Designing a minibinder against HslV

The target is HslV, the protein-cleaving subunit of the ATP-dependent HslVU protease. The site considered here combines beta strands with neighbouring helices and loops, and offers both nonpolar and charged side chains.

Target sequence: MTTICSVKYNGQTAIAGDGQVTLGKSIIAKTTAKKIRRIYHDQVVIGFAGGVADAVSLQEMLEGKLESYSGDLRRAAVEMAQSWRKDQTLQKLEAMVIAFNDQDLLLISGNGEVLEPDESVVAIGSGGYYAQAAAVGMLRHASGMTASEIAKEAVNIAADIDVFTDHEIVTDEIEEK

Starting binder, 63 residues: RRADAAYFVLEIYDPADGRPAPPRFDRSDYHLFARFNFRRIYRDPRGDLRTQRVRVIVYQYID

Computed backbone of the complex, before any changes:
Amino acid sequence: MTTICSVKYNGQTAIAGDGQVTLGKSIIAKTTAKKIRRIYHDQVVIGFAGGVADAVSLQEMLEGKLESYSGDLRRAAVEMAQSWRKDQTLQKLEAMVIAFNDQDLLLISGNGEVLEPDESVVAIGSGGYYAQAAAVGMLRHASGMTASEIAKEAVNIAADIDVFTDHEIVTDEIEEK
Amino acid sequence: RRADAAYFVLEIYDPADGRPAPPRFDRSDYHLFARFNFRRIYRDPRGDLRTQRVRVIVYQYID
């Protein structure tokens, strides 16, 4: 029920995600629309696919590791993934987290893995494969697009294919350095 | 006996090795659906961060 795509390109790292397909006003927008959040003094952006309670727990864990390691995202991610793998409750979530700052773009999984994409694209959720393919195609051939525009268009393309992805797209980005 | 989930398998690979990848998740009711190249970041026994080339192999159920 979610597509999130992150792209590192041309001095910018960006993320895009679809909105919640909901009953409109009966959904707490802050809770259900917060697939993409800023943490750690607005220096780290995360994207999450899964339940709200799971997202809060994983956000708190990563933020705690960032505090412990002075904002070192690579170290914090590795330490978070180790803690996540050992936690019996969190292991059953099968969630994935995209995290980036001004240097790194990472995928963190509940299997204890931290992955850095070869082609500077990572996408998760029900439409993730569609978004990944679209973003890679644009990275290889498009000119005059920002990372944010590529990520947004990748999720738009996924929304045209995946019935669980909508066209209500939220974006965020960090300039590199 | 229901299985509509995909399985994700990490496979360490050496791009200089010309041999085919070894068998992975060997279930006849699943097929190789996708694979993605990543660099795995891990902590070595000394506590230093290292990287390693991996493929994430996605096997999906054949109905």

All structures here are predicted, and every verdict on binding is computed from their interfaces rather than measured. Each round makes replacements in the baseline, the best binder so far. Replaced residues are always the binder's, and the partners they contact are the target's.

Round 1. If we swap in D17T, R19K, P23A and D48E, does the predicted hold change? Only Asp48 reaches the target, grazing Arg75.

Result: Not really; it is about the same, and the baseline stays. Glu48 also grazes Arg75, and the three loop positions remain out of contact.

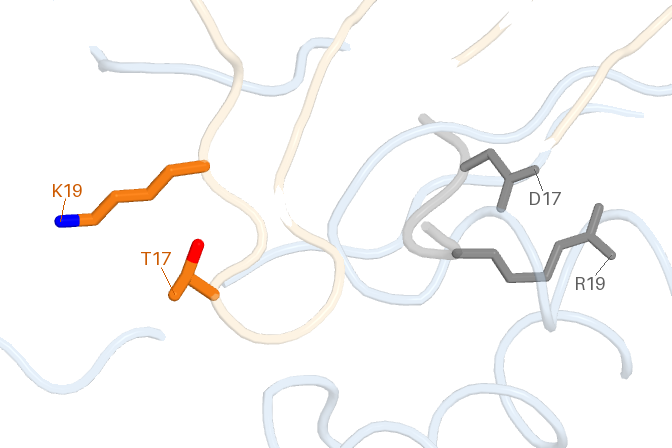
D17T and R19K, with the old binder overlaid on the new pose, old side chains gray and new ones orange; target residues, blue elsewhere, are too distant to draw. Throughout, dashed lines are the polar contacts of just the one model drawn; the description keeps to bonds found in a majority of the models.

Round 2. Are F36L and F38Y favourable or unfavourable for predicted binding? On the binder's second strand, Phe36 rests on Tyr129 and Gln132, and Phe38 on Leu107, Leu115, Glu116 and Pro117.

Result: Strongly unfavourable, so the baseline stays. The variant cannot be placed reliably, leaving no contacts to explain the loss.

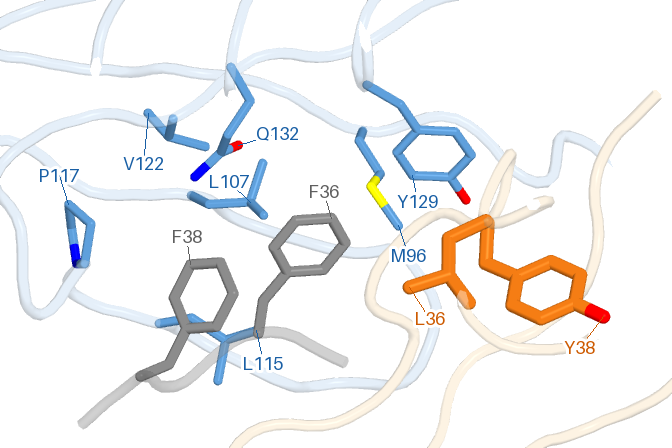
F36L and F38Y overlaid on the earlier pose, near target Leu107, Leu115 and Tyr129.

Round 3. True or false: R39A, I41V and G47Q boost predicted affinity? Arg39 forms salt bridges with Glu116 and Asp118, Ile41 packs against Arg74, Val78 and Val114, and Gly47's backbone hydrogen-bonds to Arg75.

Result: False; predicted affinity falls sharply, and nothing is kept. No dependable pose emerges. Lost charge pairing and reduced packing are plausible causes.

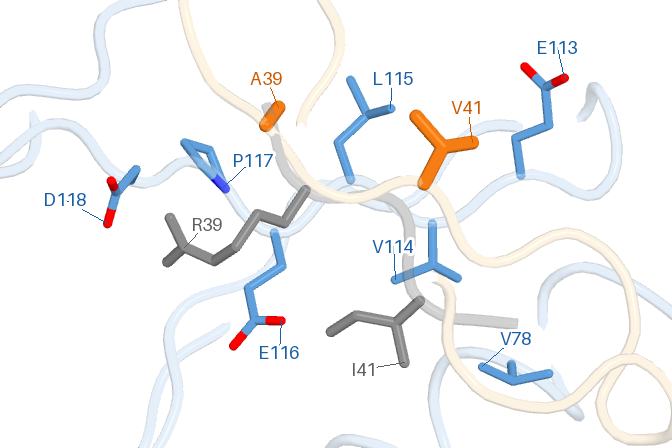
R39A and I41V beside target Val78, Val114, Glu116 and Asp118.

Round 4. Would F38I, I41V and R43G be expected to outcompete the baseline? Phe38 and Ile41 cover the patches around Leu115 and Val78, while Arg43 pairs with Glu79.

Result: No, the variant would plausibly lose, and is dropped. Its placement is uncertain, but smaller side chains may underfill both patches, and glycine cannot form the salt bridge.

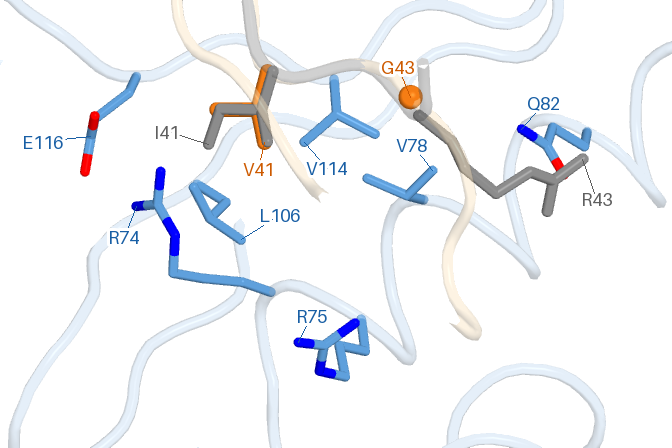
I41V and R43G near target Arg74, Arg75, Val78 and Val114.

Round 5. Is the modelled interaction likely to be reinforced by Y7R, V9R and F38Y? Tyr7 and Val9, on the first strand, have no steady partners; Phe38 covers the Leu115 patch.

Result: Yes, likely reinforced, and this becomes the baseline. Arg9 forms a salt bridge with Glu94, Arg7 stays free, and Tyr38 keeps the old packing except at Leu107. Binder Asp4 also gains Met1 and Ser126, and binder Phe8 gains Tyr129. The new charge pair may help anchor the first strand, though its effect is not isolated.

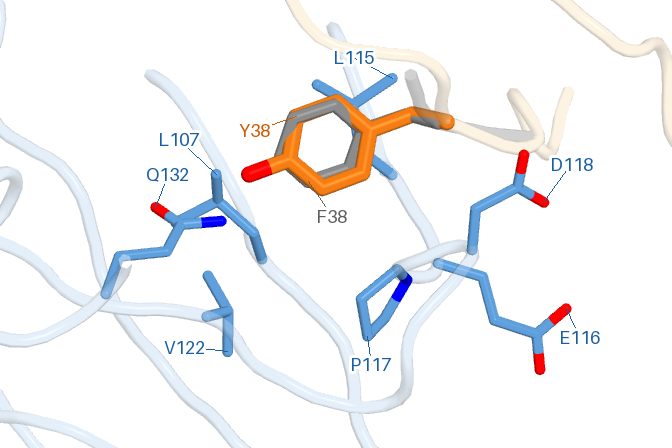
F38Y among target Leu107, Leu115, Glu116 and Pro117.

Round 6. With A5P, F8A, F33V and Y59W, does the predicted hold differ? Ala5 skims Ala49 and Glu94, both phenylalanines lean on Tyr129, and Tyr59 has no steady partner.

Result: Yes, it is predicted to hold better, and all four carry forward. Pro5 meets Met1, Val33 retains Tyr129, and Trp59 stays free. Ala8 makes a backbone hydrogen bond with Glu94, which now also pairs with binder Arg7. A small residue at position 8 may let the backbones approach.

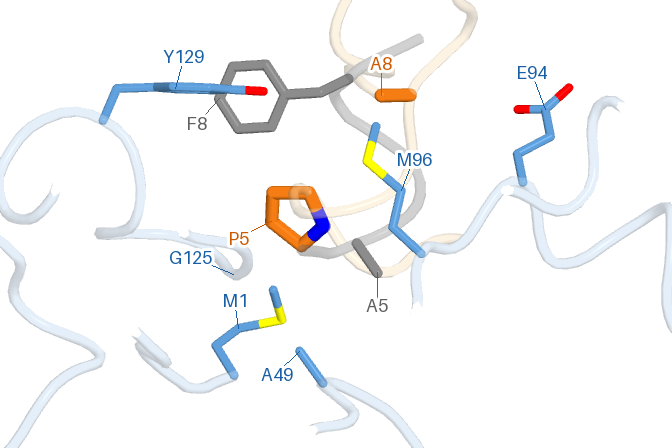
F8A and A5P near target Met1, Glu94, Met96 and Tyr129.

Round 7. Are R9K, L10R and V33Y favourable or unfavourable for computed binding? Arg9 pairs with Glu94, Leu10 touches Met96, and Val33 touches Tyr129.

Result: Very unfavourable; the baseline stands. Arg10 keeps Met96 and hydrogen-bonds to Tyr129, which Tyr33 still touches. However, Lys9 disengages, and binder Arg7 and Ala8 also release Glu94, probably outweighing the new bond.

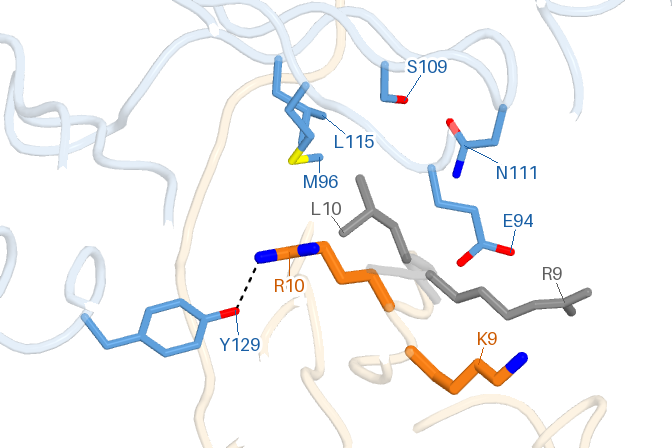
L10R and R9K near target Glu94, Met96 and Tyr129.

Round 8. True or false: D4N, R7K, A8Y and V56I raise expected affinity? Asp4 brushes Ala49 and Gly50, Arg7 and Ala8 engage Glu94, and Val56 rests on Leu115.

Result: False; expected affinity goes down, and the set is discarded. Ile56 keeps Leu115, but Asn4 and Lys7 lack partners, Tyr8 shifts to Tyr129, and binder Tyr30 loses its hydrogen bond to Glu94. As with phenylalanine, a ring at position 8 seems to hinder backbone pairing.

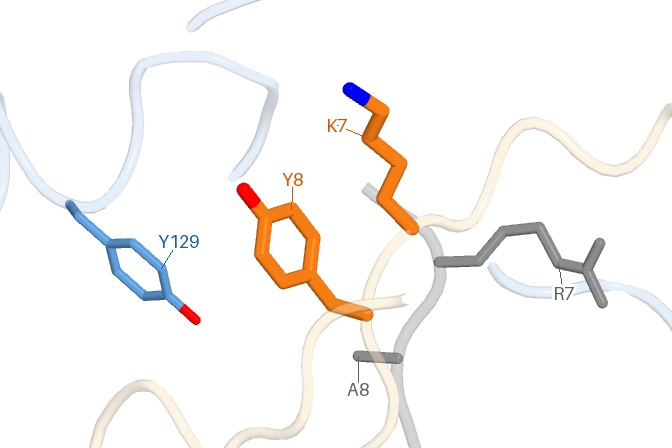
R7K and A8Y near target Tyr129, with the old binder overlaid on the new pose.

Round 9. Would A6D, F36L and Q60W outcompete the baseline in the prediction? Ala6 sits on Gly125, Phe36 on Tyr129 and Gln132, and third-strand Gln60 only grazes Tyr129.

Result: Yes, plausibly, and the variant becomes the baseline. Trp60 packs against Ser126 and Tyr129, Leu36 keeps both partners, and Asp6 lightly touches the Gly50 and Glu94 regions. Binder Tyr38 gains Leu107, and binder Val58 gains Tyr129. Tryptophan's broad ring may supply the advantage. Leu36 and Tyr38, which lose together in round 2, now coexist, so context evidently matters.

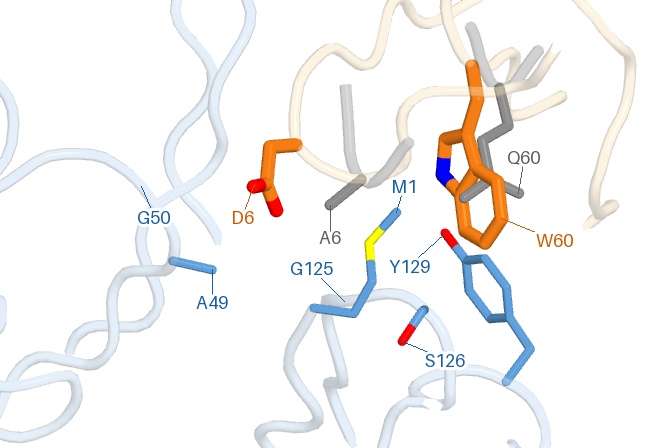
A6D and Q60W near target Gly50, Gly125, Ser126 and Tyr129.

Round 10. Are P5A, R24S, N37L and W60Q likely to reinforce the modelled interaction? Pro5 contacts Met1, Gly125 and Ser126; Arg24 lies near like-charged Arg85; Asn37 touches Asp118; and Trp60 covers Ser126 and Tyr129.

Result: No, they likely undermine it and are dropped. Ala5 keeps only Met1, Leu37 retains Asp118, and Gln60 makes just glancing contact. Lost packing probably outweighs any relief of repulsion from Ser24.

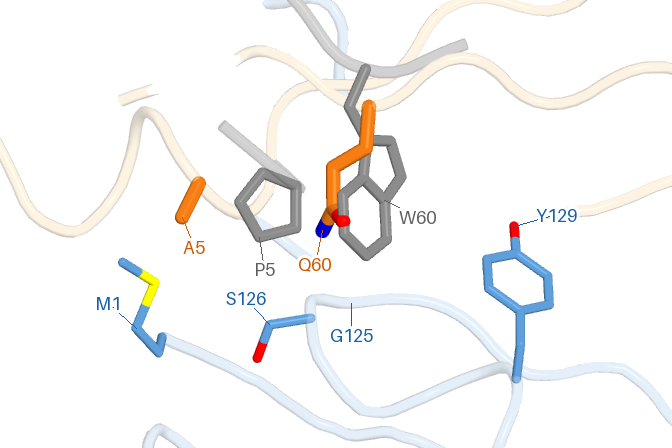
P5A and W60Q beside target Met1, Gly125, Ser126 and Tyr129.

Round 11. If we introduce A34Y, R39K, V58W and W60S, does the predicted hold change? Ala34, Val58 and Trp60 surround Tyr129, while Arg39 bridges Glu116 and Asp118.

Result: Yes, it is predicted to lose much of its hold; the baseline remains. Lys39 keeps the backbone bond to Glu116 but neither salt bridge. Tyr34 stays on Tyr129, but Trp58 moves to Met96 and Leu107, Ser60 disengages, and binder Leu36 leaves Tyr129. Either disrupted region could explain the drop.

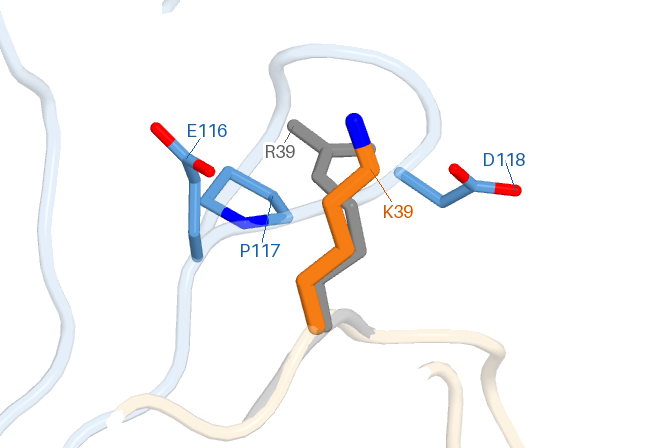
R39K beside target Glu116, Pro117 and Asp118.

Round 12. Are P22N and R40Y favourable or unfavourable for predicted binding? Loop residue Pro22 has no steady partner; Arg40 forms a salt bridge with Glu113 and lies against Leu115.

Result: Favourable, and both join the baseline. Tyr40 packs against Glu113 and Leu115, while Asn22 hydrogen-bonds to Glu113. Binder Ala8 gains Met96 and binder Asn37 pairs backbones with Asp118, although binder Arg9 loses its salt bridge. A ring plus a neutral hydrogen-bond donor may suit this partly nonpolar patch better than arginine alone.

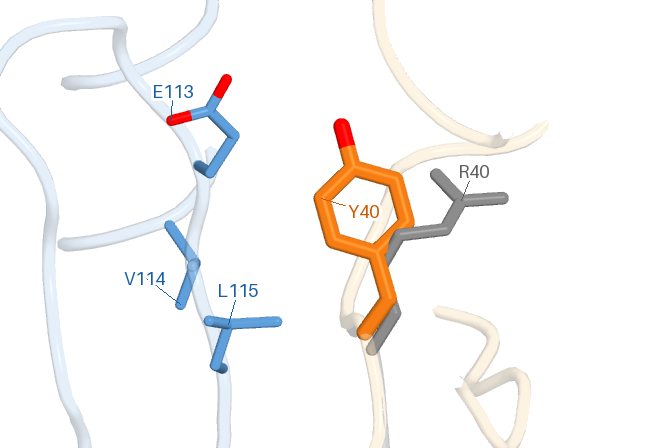
R40Y beside target Glu113, Val114 and Leu115.

Round 13. True or false: A8S, A34G, Y40H and G47A increase computed affinity? Ala8 engages Glu94 and Met96, Ala34 touches Tyr129, Tyr40 covers Glu113 and Leu115, and Gly47 bonds to Arg75.

Result: False; computed affinity drops steeply, and none is kept. Without a trustworthy pose, poorer nonpolar packing and backbone strain at position 47 remain guesses.

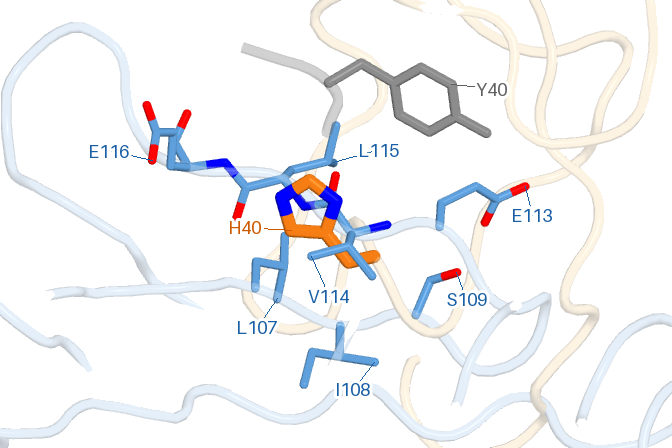
Y40H overlaid on the earlier pose, near target Ser109, Glu113 and Leu115.

Round 14. Would a variant with D6Q and G47L be expected to outcompete the baseline? Asp6 rests on Gly50, and Gly47's backbone bonds to Arg75.

Result: No, it would plausibly lose by a wide margin, so the baseline stays. Gln6 retains Gly50, but Leu47 loses Arg75. Binder Asn37 gives up its backbone bond, and binder Trp60 leaves Gly125. Glycine may permit a backbone shape that larger residues resist, though the lost charge at position 6 could also matter.

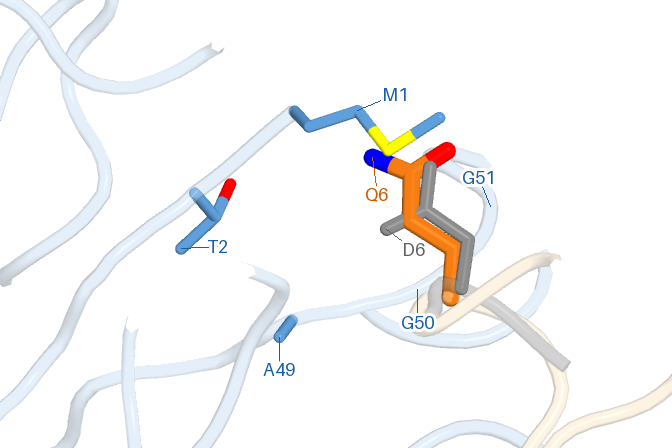
D6Q near target Met1, Ala49, Gly50 and Gly51.

Round 15. Is the predicted interaction reinforced by D6A, R9V and W60Q? Asp6 touches Gly50; Arg9 skims Glu94, Met96 and Asn111; and Trp60 covers Gly125, Ser126 and Tyr129.

Result: No, it is likely badly undermined, and the set is dropped. All three new residues merely brush the target. Binder Pro5 gains Phe164, but binder Ala8 loses both partners and binder Leu10 loses Ser109. Removing tryptophan again accompanies a loss, suggesting that its broad surface matters.

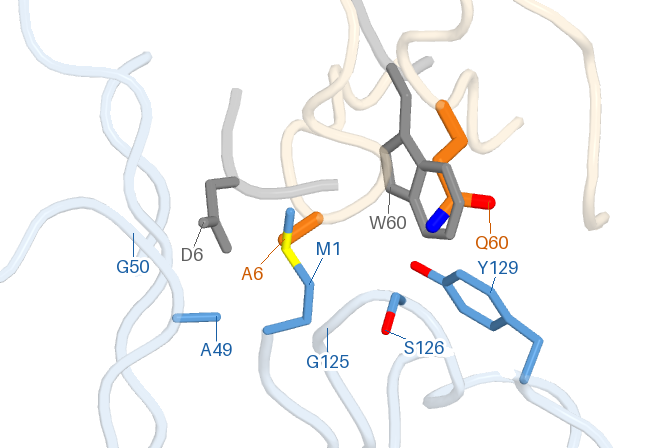
D6A and W60Q near target Gly50, Gly125, Ser126 and Tyr129.

Round 16. Do D6E, L10M, R39E and I41A alter the modelled hold? Asp6 touches Gly50; Leu10 meets Met96 and Ser109; Arg39 bridges Glu116 and Asp118; and Ile41 contacts Val78, Val114 and Glu116.

Result: Yes, the modelled hold is far weaker, and the baseline stands. No reliable pose appears. Glu39 would probably repel the target's acidic pair, and Ala41 may leave a gap.

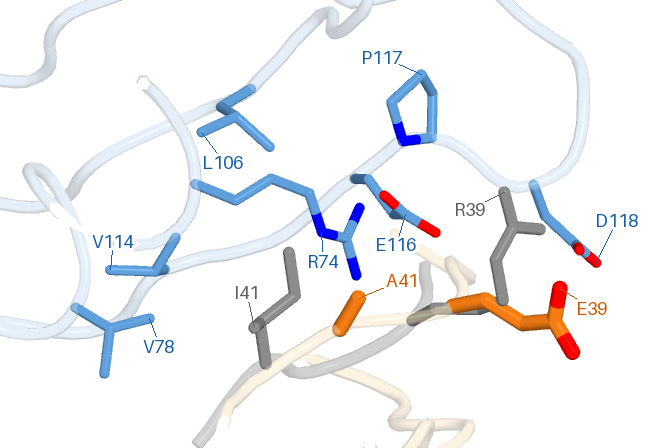
R39E and I41A overlaid on the earlier pose, near target Val78, Val114, Glu116 and Asp118.

Round 17. Are P5A, A8F and Y40R favourable or unfavourable for expected binding? Pro5 touches Ser126, Ala8 engages Glu94 and Met96, and Tyr40 covers Glu113 and Leu115.

Result: Strongly unfavourable, so none carries forward. Arg40 restores the Glu113 salt bridge, but Ala5 disengages, and Phe8 meets Met96 and Gly125 without bonding to Glu94. Binder Asn22 and Asn37 lose their hydrogen bonds, and binder Asp6 leaves Gly50. Bulk at position 8 may again keep the backbones apart.

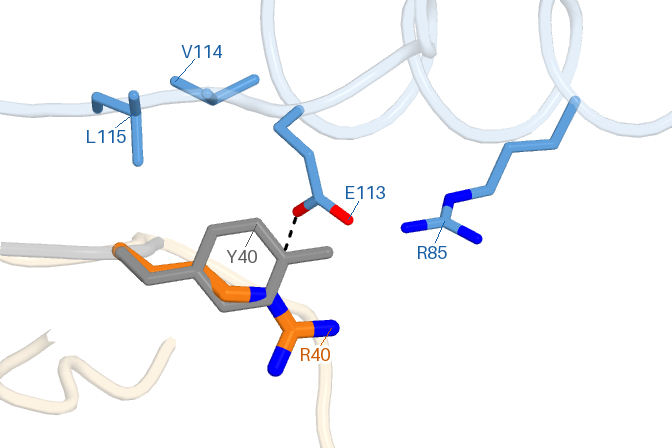
Y40R near target Arg85, Glu113 and Leu115.

The best design comes from round 12 and is predicted to bind far better than the start. It carries the replacements from rounds 5, 6, 9 and 12.

Final sequence: RRADPDRARLEIYDPADGRPANPRFDRSDYHLVARLNYRYIYRDPRGDLRTQRVRVIVWWYID

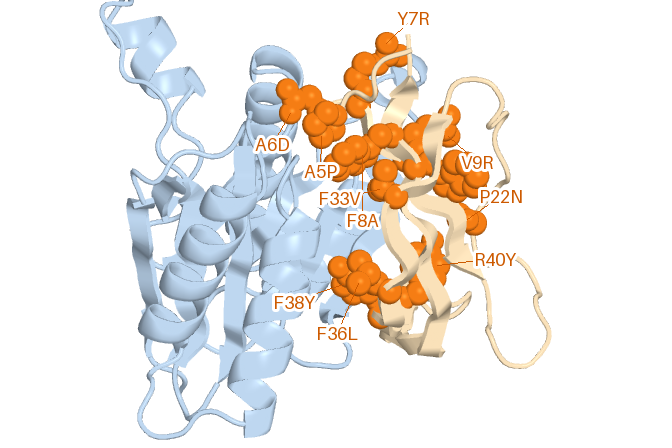
The final complex, with the target pale blue, the binder pale orange and side chains that differ from the start as orange spheres.

Because replacements come in groups, preferences at single positions are inferences. The predictions favour a binder strand whose positions 37, 39 and 41 pair backbones with target Asp118, Glu116 and Val114. Along it, they favour arginine at 39 for the acidic pair, tyrosines at 38 and 40 over Leu115, isoleucine at 41 against Val78, and arginine at 43 facing Glu79. Nearby, binder Asn22 offers Glu113 a hydrogen bond, and binder Gly47 reaches Arg75.

Elsewhere, they favour binder Arg7 and a small Ala8 at target Glu94, leucine at 10 on Met96, and proline at 5 near Ser126. Target Tyr129 appears best served by compact nonpolar residues at binder positions 33, 34, 36 and 58, together with a broad tryptophan at 60.

The predictions discourage rings at position 8, anything larger than glycine at 47, smaller residues at 41 or 60, and negative charge at 39. Even lysine looks a poor substitute for an interface arginine: at positions 7, 9 and 39, it keeps the charge but loses the salt bridges.